# Side-chain substitutions in a minibinder against gamma-glutamylcyclotransferase

The target was gamma-glutamylcyclotransferase from a Chloroflexota bacterium.

Target sequence: MKSPFFYFGFGSNLNESRLHIHCPSAQFLTTAELPHFRLAFTIRSENTWQGGVGDILPSSDESVWGALWLIDDEDSEELDKQEGVFRTPPAYQRKSVQVRTPANDLITCRTYQVVSPNFAGYSPSSAYKETMLKGAKEIGLPDFYIDFLENI

Starting binder sequence: MKLAKIKVKSLNAVKAVFLEYGEDLGINMFKVGKKESKEGQKLYDPKTRTLTFDAKDKDKVEEVVKEAEQ

The predicted pose of the binder on its target:
Amino acid sequence: MKSPFFYFGFGSNLNESRLHIHCPSAQFLTTAELPHFRLAFTIRSENTWQGGVGDILPSSDESVWGALWLIDDEDSEELDKQEGVFRTPPAYQRKSVQVRTPANDLITCRTYQVVSPNFAGYSPSSAYKETMLKGAKEIGLPDFYIDFLENI
Amino acid sequence: MKLAKIKVKSLNAVKAVFLEYGEDLGINMFKVGKKESKEGQKLYDPKTRTLTFDAKDKDKVEEVVKEAEQ
């Protein structure tokens, strides 16, 4: 028996067209806030993006905004593959988090966090930034967060 | 096909209906996250918080939504 799952995307997977490449079942549900984390770029994508790609790091006074998706379990392994879970060493790993929706619901969901972050960080490529910004605008993230993303 | 709609209070209801459609109904529309809007109902519309489904399934979908929303 397969069960759909909630997924929180905060990087390139803010973009529906991008997410549908690997997860054609993905259905956008709402924007969401992940409190007590900050957006960072702690790992480099050599092949797809040629630059830093998104991570979440603990931060008591900050939030990461993103998209809450519903995805059929048939796409679960392909999403892991996209996130480099099966690489040696792994790029990202699954993480269970709780996000807050604009309707003030608390939703437990899957996200992905870098396994071995480089805290010195990397600059994201213009392609990655454009993909993230297009997604953020399309789903309607708050203006202050879009401004934040534009200045990365 | 005649369609019915229901407005939901909880995203858990959306998940529950997706699970029910994936197992019991086999409707190709459940897998239509990749299909275009030409014909053109998605199961869930986030702007209206509305599920759209085959009217023949109305009693079943309403039951699933009610249980998921308490």

All structures and binding changes described here were predicted computationally, and none was measured in the laboratory.

## The first helix and the adjoining loop

Taken together, the binder substitutions Phe18 to Ile, Glu23 to His, Phe30 to His and Gly33 to Asn appeared to disfavor predicted binding. In the starting design, Phe18 lay against target Gln27 and Leu70, Glu23 against target Met1, and Phe30 against target Asp72. The mutant could not be placed reliably. Losing both phenylalanines may have mattered, but the substitutions could not be separated.

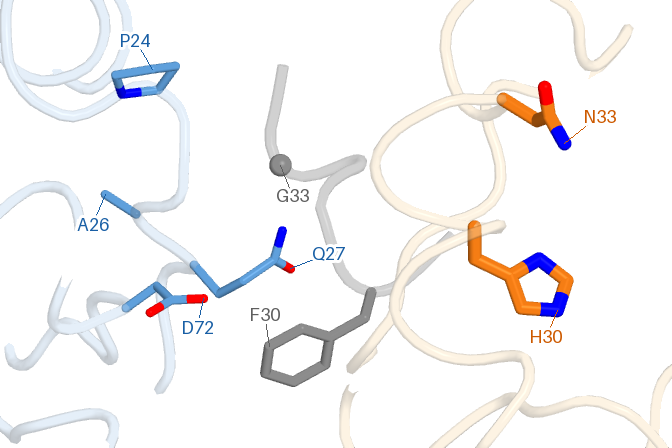
Phe30 to His and Gly33 to Asn, overlaid on the earlier pose near target Pro24, Gln27 and Asp72, with old side chains gray, new ones orange and target residues blue. Dashes in these pictures mark polar contacts in a single prediction; the text goes by what most predictions agree on, which may be fewer bonds.

According to the prediction, Leu11 to Ile, Lys15 to Met, Phe18 to Asn and Lys42 to Phe made the binder worse at holding the target. Its helical residues Leu11, Lys15 and Phe18 had covered a hydrophobic patch that included target Pro4, Phe6, Leu29, Leu70 and Ile107. A small, polar asparagine would suit that surface poorly, although no dependable complex emerged to test the idea. The starting design remained the running best.

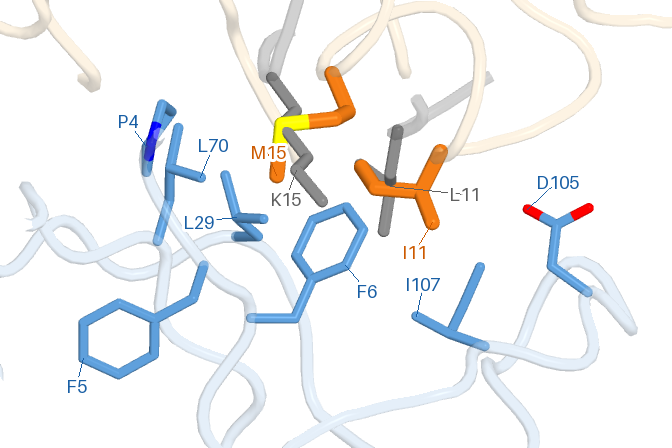
Leu11 to Ile and Lys15 to Met near target Pro4, Phe6, Leu29, Leu70 and Ile107.

For the Val14 to Ile mutant, the predicted affinity improved. The helical valine had only grazed target Leu29 and Leu70, whereas isoleucine, one carbon larger, packed against Leu29, probably filling spare room. Binder Asn28 also gained a hydrogen bond to target Asp72. This mutant became the running best.

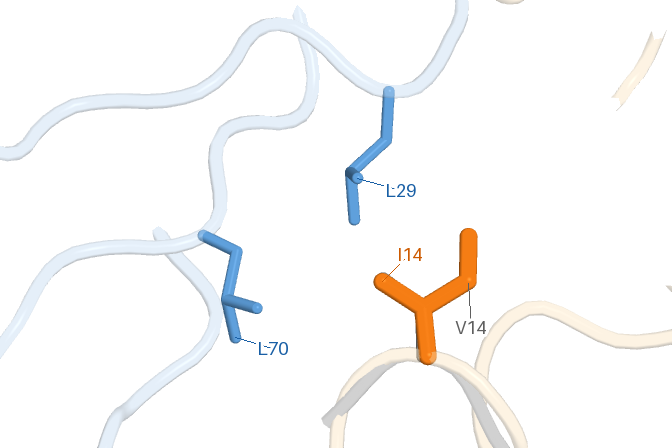
Val14 to Ile beside target Leu29 and Leu70.

The binder was next altered by Val32 to Ile, which tightened its modelled grip and was carried forward. Neither side chain at this loop position made lasting contact with the target. Binder Leu43, however, now rested against target Gln27, so the benefit may have come indirectly, through the shape of the loop.

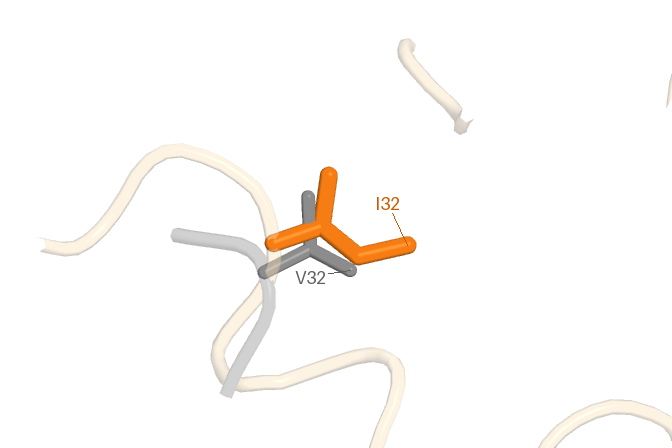
Val32 to Ile, with no target residue close enough to be drawn.

Upon substitution of Leu11 to Ala, Ile14 to Leu, Lys31 to Tyr and Lys38 to Val, the complex was predicted to form far less readily. No trustworthy arrangement was found. Alanine could hardly span target Phe6, Leu29 and Ile107 as Leu11 had, but the accompanying substitutions prevented assigning the loss to it.

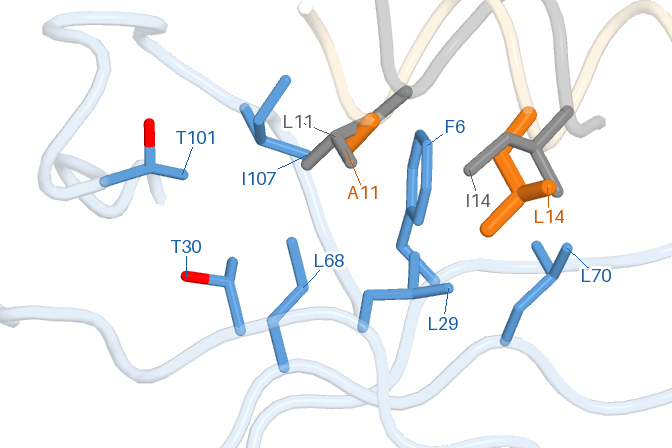
Leu11 to Ala and Ile14 to Leu near target Phe6, Leu29, Leu70 and Ile107.

## The loop facing target Gln27 and Asp72

When Phe30 to His was introduced alone, the predicted complex was much weaker. In the running best, this loop phenylalanine nestled among target Pro4, Ser25, Gln27, Leu70, Ile71 and Asp72. Histidine kept only Ser25 of these and hydrogen-bonded to target Glu74. The binder shifted, losing the bond from its Asn28 to target Asp72 and the backbone bonds from its Gln41 and Leu43 to target Gln27. The site seemed to need a large nonpolar ring.

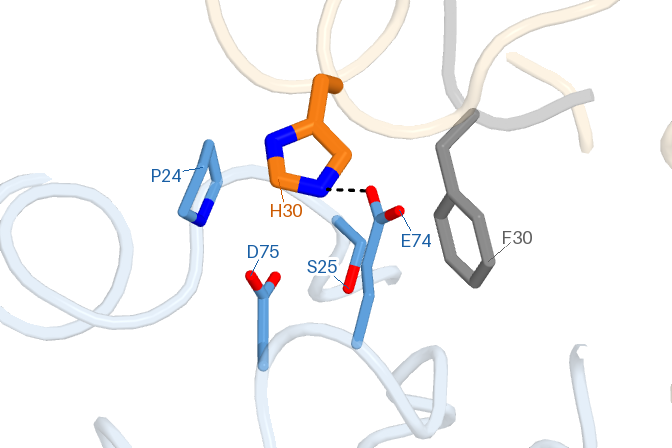
Phe30 to His near target Ser25 and Glu74, with the old binder overlaid on the new pose.

As a group, Asn12 to Asp, Asn28 to Leu, Gln41 to Met and Lys42 to Met appeared to disfavor modelled binding strongly. Leucine could not reproduce the side-chain hydrogen bonding of Asn28, and the link to target Asp72 vanished, as did the backbone bond from position 41 to target Gln27. The binder moved, and its Phe30 slipped off target Pro4, Ser25 and Gln27. The polar loop residues may have helped to seat that ring.

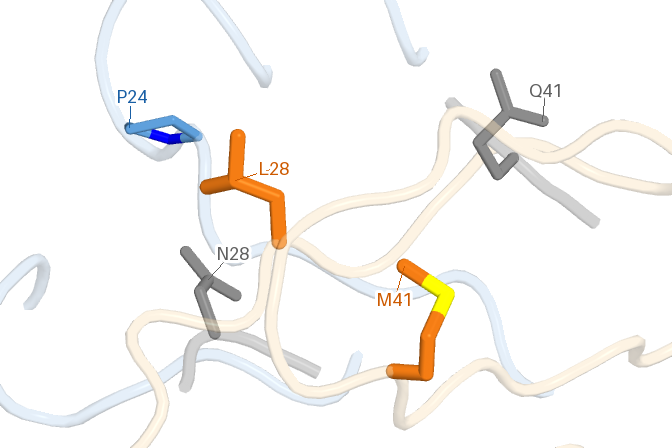
Asn28 to Leu and Gln41 to Met near target Pro24, with the old binder overlaid on the new pose.

## The helix and the target's amino terminus

The prediction indicated that Leu19 to Glu left the binder worse at holding the target. The helical leucine had packed against target Ser3 and Pro4. Glutamate still touched Pro4 and hydrogen-bonded to Ser3, but binder Gln41 lost its backbone bond to target Gln27. In this background, the new polar contact apparently did not make up for what was lost.

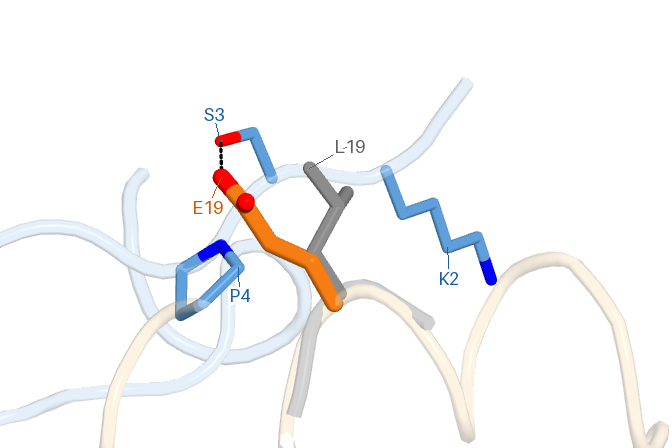
Leu19 to Glu beside target Lys2, Ser3 and Pro4.

For the mutant combining Lys15 to Leu with Phe53 to Tyr, the computed affinity rose, making it the running best. Leu15 retained the lysine's packing on target Pro4 and Phe6, though not on Leu70, and plausibly suited this nonpolar patch by carrying no charge. Position 53, in the binder's second strand, stayed clear of the target, but a contribution from it could not be excluded.

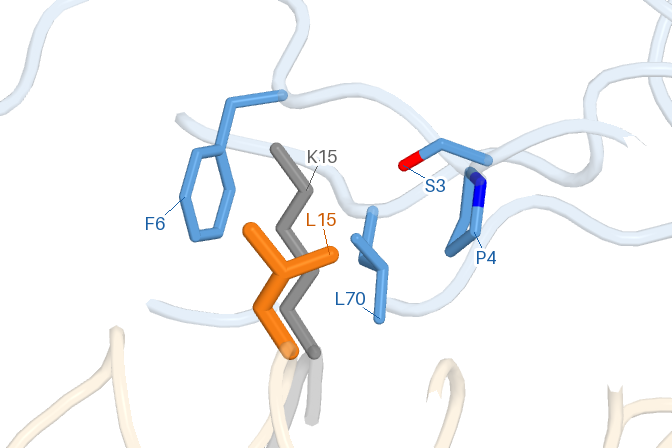
Lys15 to Leu near target Ser3, Pro4, Phe6 and Leu70.

The running best was then altered by Ile14 to Met, Leu19 to Tyr, Gly26 to Met and Gln41 to Thr. Its predicted grip loosened greatly. Met14 and Met26 reached target Leu29 and Pro4, respectively, but Tyr19 and Thr41 lost their predecessors' contacts. As the binder shifted, its Leu11 left target Phe6 and Leu29, and its Leu15 left target Pro4. The added bulk may have displaced the helix.

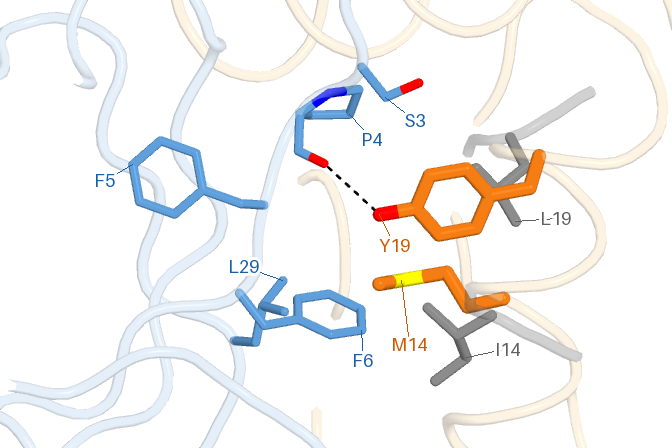
Leu19 to Tyr and Ile14 to Met near target Ser3, Pro4, Phe6 and Leu29, with the old binder overlaid on the new pose.

## The long loop and the aromatic positions

Upon substitution of Glu36 to Leu, the modelled complex formed less readily. This loop position had no persistent target contact before or after. Elsewhere, binder Pro46 gained packing on target Thr30, but Leu11 lost target Leu29, Lys31 lost its salt bridge with target Glu74, and Gln41 lost its bond to target Gln27. An indirect disturbance of the loop seemed likely.

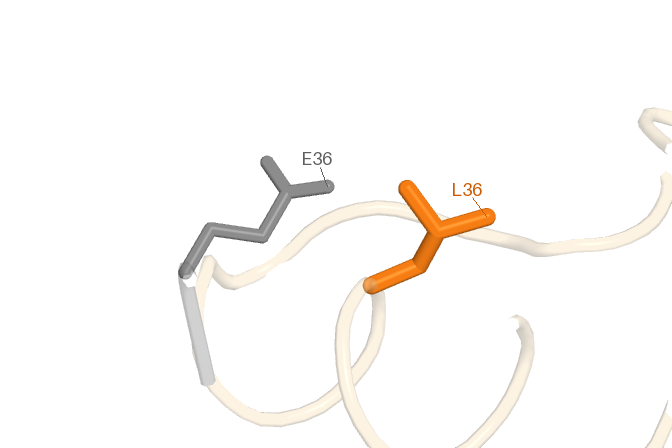
Glu36 to Leu, with the old binder overlaid on the new pose and no target residue close enough to be drawn.

When Phe18 to Glu, Ile27 to Leu, Glu39 to Leu and Arg49 to Leu were introduced, the complex was predicted to be far weaker. Its geometry could not be established. Of the replaced residues, only Phe18 had packed firmly on the target, at Leu70. A carboxylate would be unfavorable there, making Glu18 a plausible but unproven cause.

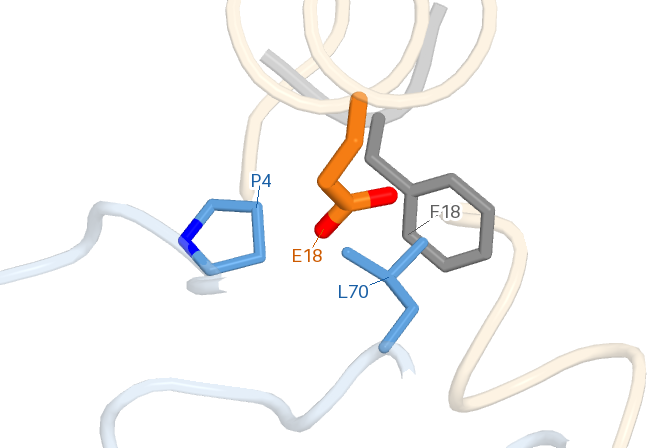
Phe18 to Glu near target Pro4 and Leu70.

Taken on its own, Phe30 to Ser appeared to disfavor predicted binding severely. The model settled on no reliable complex. Serine was presumably too small and polar to fill the site bounded by target Pro4, Gln27, Leu70 and Ile71, in agreement with the histidine result.

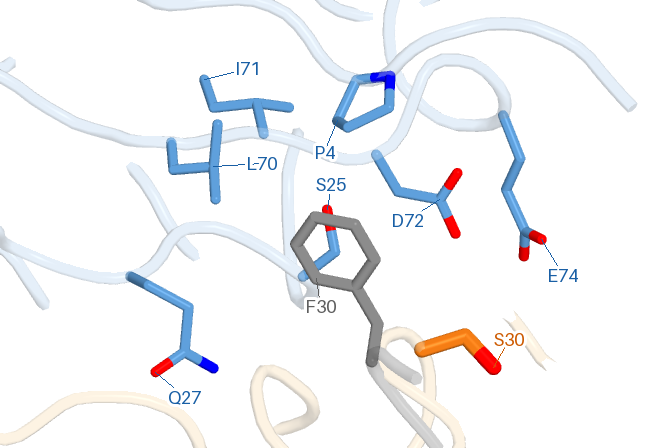
Phe30 to Ser, overlaid on the earlier pose among target Pro4, Ser25, Gln27, Leu70, Ile71 and Asp72.

According to the model, Leu19 to Glu with Leu43 to Ile made the binder much worse at holding the target. Here Glu19 only brushed target Ser3, and Ile43 lacked the leucine's backbone bond and packing with target Gln27. Binder Phe30 and Gln41 also lost Gln27, while Leu11 lost target Phe6, so both loop and helix were affected.

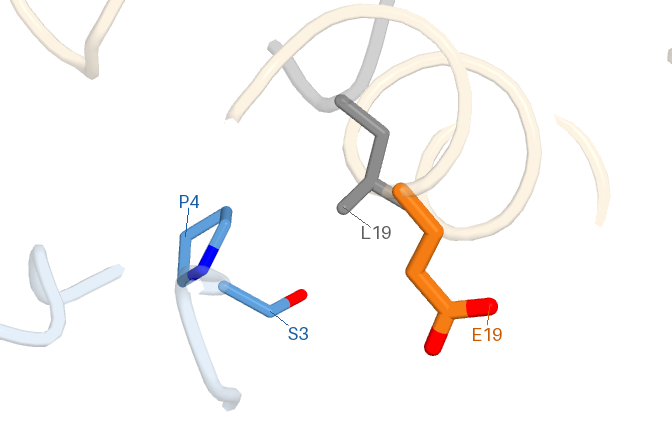
Leu19 to Glu beside target Ser3 and Pro4.

For the mutant carrying only Leu43 to Ile, the predicted affinity declined sharply. Isoleucine preserved both the backbone hydrogen bond and the packing with target Gln27, so the contacts did not explain the result. Branching close to the backbone may have strained the loop. This substitution could by itself have accounted for much of the preceding loss.

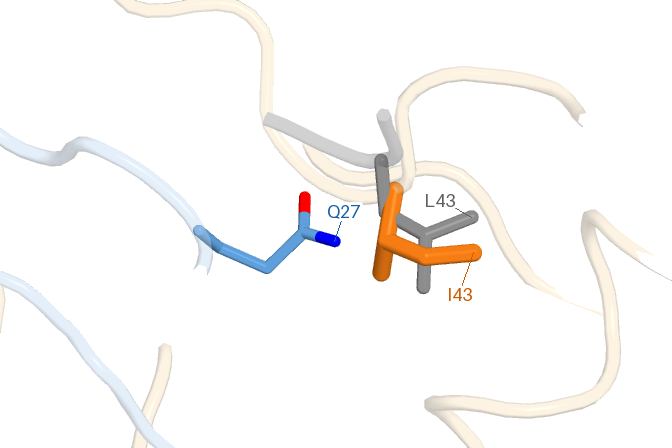
Leu43 to Ile beside target Gln27.

## The helix face and the edges of the interface

The binder was altered by Asn12 to Leu, Leu19 to Glu, Glu20 to Tyr and Glu23 to Lys. Its computed grip was thereby tightened, and the mutant became the running best. Leu12 packed against target Phe6, which asparagine had scarcely reached. Glu19 and Lys23 both hydrogen-bonded to target Ser3, binder Asn28 gained packing on target Met1, and Tyr20 made no lasting contact.

Glu19 had been unfavorable alone, so its value probably depended on its neighbors, or their benefit outweighed its cost. Lying a helical turn from Lys23, it may have gained a complementary charge where another glutamate had stood. No single substitution could be credited.

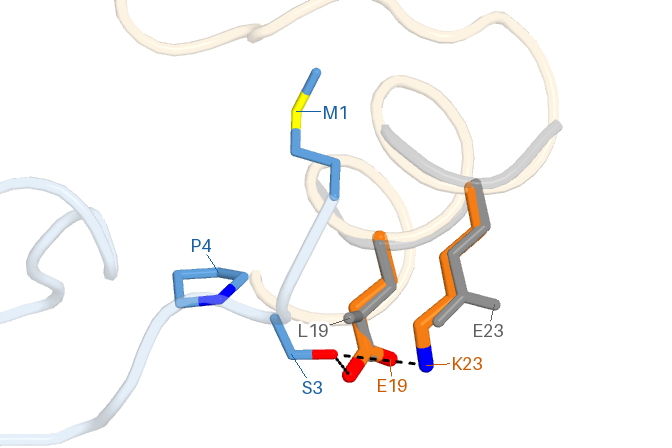
Leu19 to Glu and Glu23 to Lys near target Met1, Ser3 and Pro4.

Upon substitution of Leu15 to Met and Asn28 to Tyr, the complex was expected to form much less readily. Met15 kept target Phe6 but lost Pro4, and Tyr28 retained neither the hydrogen bond to target Asp72 nor the packing on Met1. The binder shifted, drawing its Leu11 and Leu12 off target Phe6. As with the earlier replacement of Asn28, other changes obscured that residue's share of the loss.

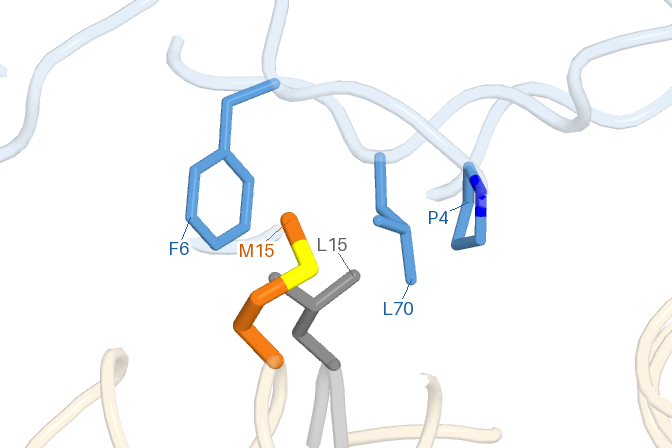
Leu15 to Met near target Pro4, Phe6 and Leu70.

When Ala4 to Lys, Glu39 to Asn, Lys42 to His and Thr52 to Val were introduced, the predicted complex was weaker. Yet Asn39 gained a backbone hydrogen bond to target His20, His42 packed against and hydrogen-bonded to target Glu16, and binder Ile14 regained firm contact with target Leu29. These gains left the decline unexplained. Positions 4 and 52, in the binder's strands, did not engage the target but might have affected the fold.

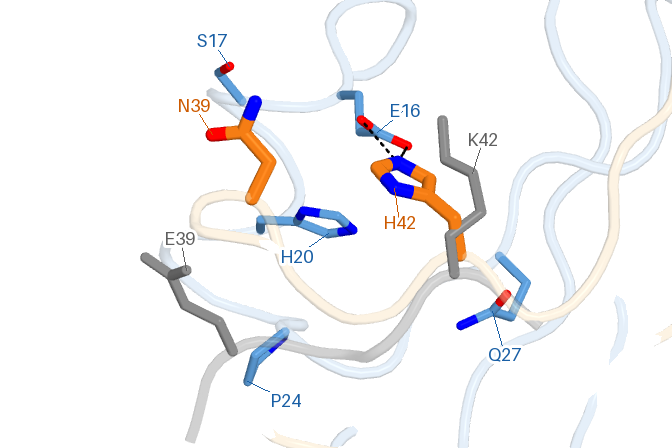
Lys42 to His and Glu39 to Asn near target Glu16, His20, Pro24 and Gln27.

By itself, Leu43 to Arg appeared to disfavor modelled binding. Arginine kept the backbone hydrogen bond to target Gln27 but lost the side-chain packing. Since isoleucine had kept both and still fared badly, the preference probably reflected leucine's particular shape rather than hydrophobicity alone.

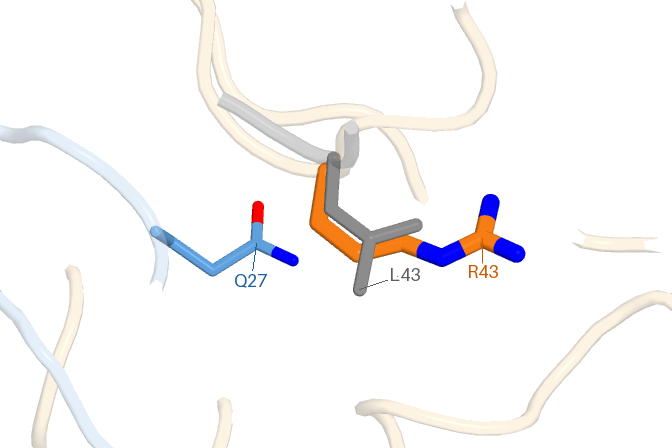
Leu43 to Arg beside target Gln27.

## What the target wants from a binder

The best design overall combined Asn12 to Leu, Val14 to Ile, Lys15 to Leu, Leu19 to Glu, Glu20 to Tyr, Glu23 to Lys, Val32 to Ile and Phe53 to Tyr. It was predicted to bind far better than the starting design, with a confidently modelled interface.

Final binder sequence: MKLAKIKVKSLLAILAVFEYYGKDLGINMFKIGKKESKEGQKLYDPKTRTLTYDAKDKDKVEEVVKEAEQ

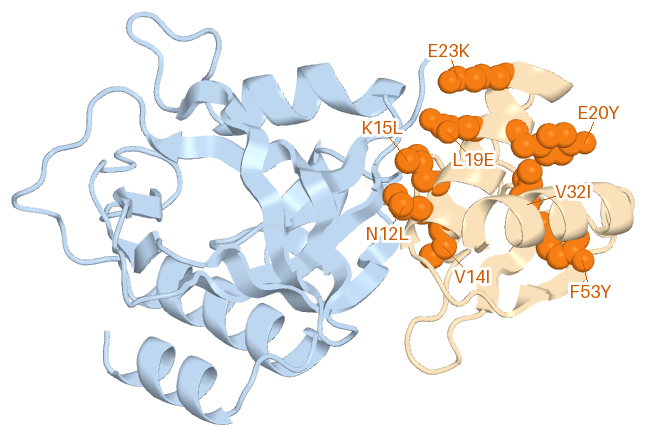
The final complex, with the target pale blue, the binder pale orange and side chains that differ from the start shown as orange spheres.

On the binder's helix, the predictions favored a nonpolar face: leucines at 11, 12 and 15 around target Phe6, isoleucine at 14 near target Leu29, and phenylalanine at 18 against target Pro4 and Leu70. Glu19 and Lys23 supplied hydrogen bonds to target Ser3, though Glu19 was favored only in combination. Of these helical preferences, only Ile14 was supported by a single substitution.

In the binder's loop, the predictions favored phenylalanine at 30, seated among target Pro4, Gln27, Leu70 and Ile71, along with leucine at 43 and isoleucine at 32. Asn28 and Lys31 provided polar partners for target Asp72 and Glu74. The backbone of binder Gly40 bonded to target Pro24, and those of Gln41, Leu43 and Tyr44 to target Gln27, while Tyr44 and Pro46 covered target Leu29 and Phe28, respectively.

The predictions argued against small or polar residues at binder position 30, isoleucine or arginine at 43, and leucine at 36. Less directly, they discouraged replacing Leu11, Phe18 or Asn28. Added contacts alone were a poor guide, and the favored designs kept the helix packing and the loop's hold on target Gln27 together.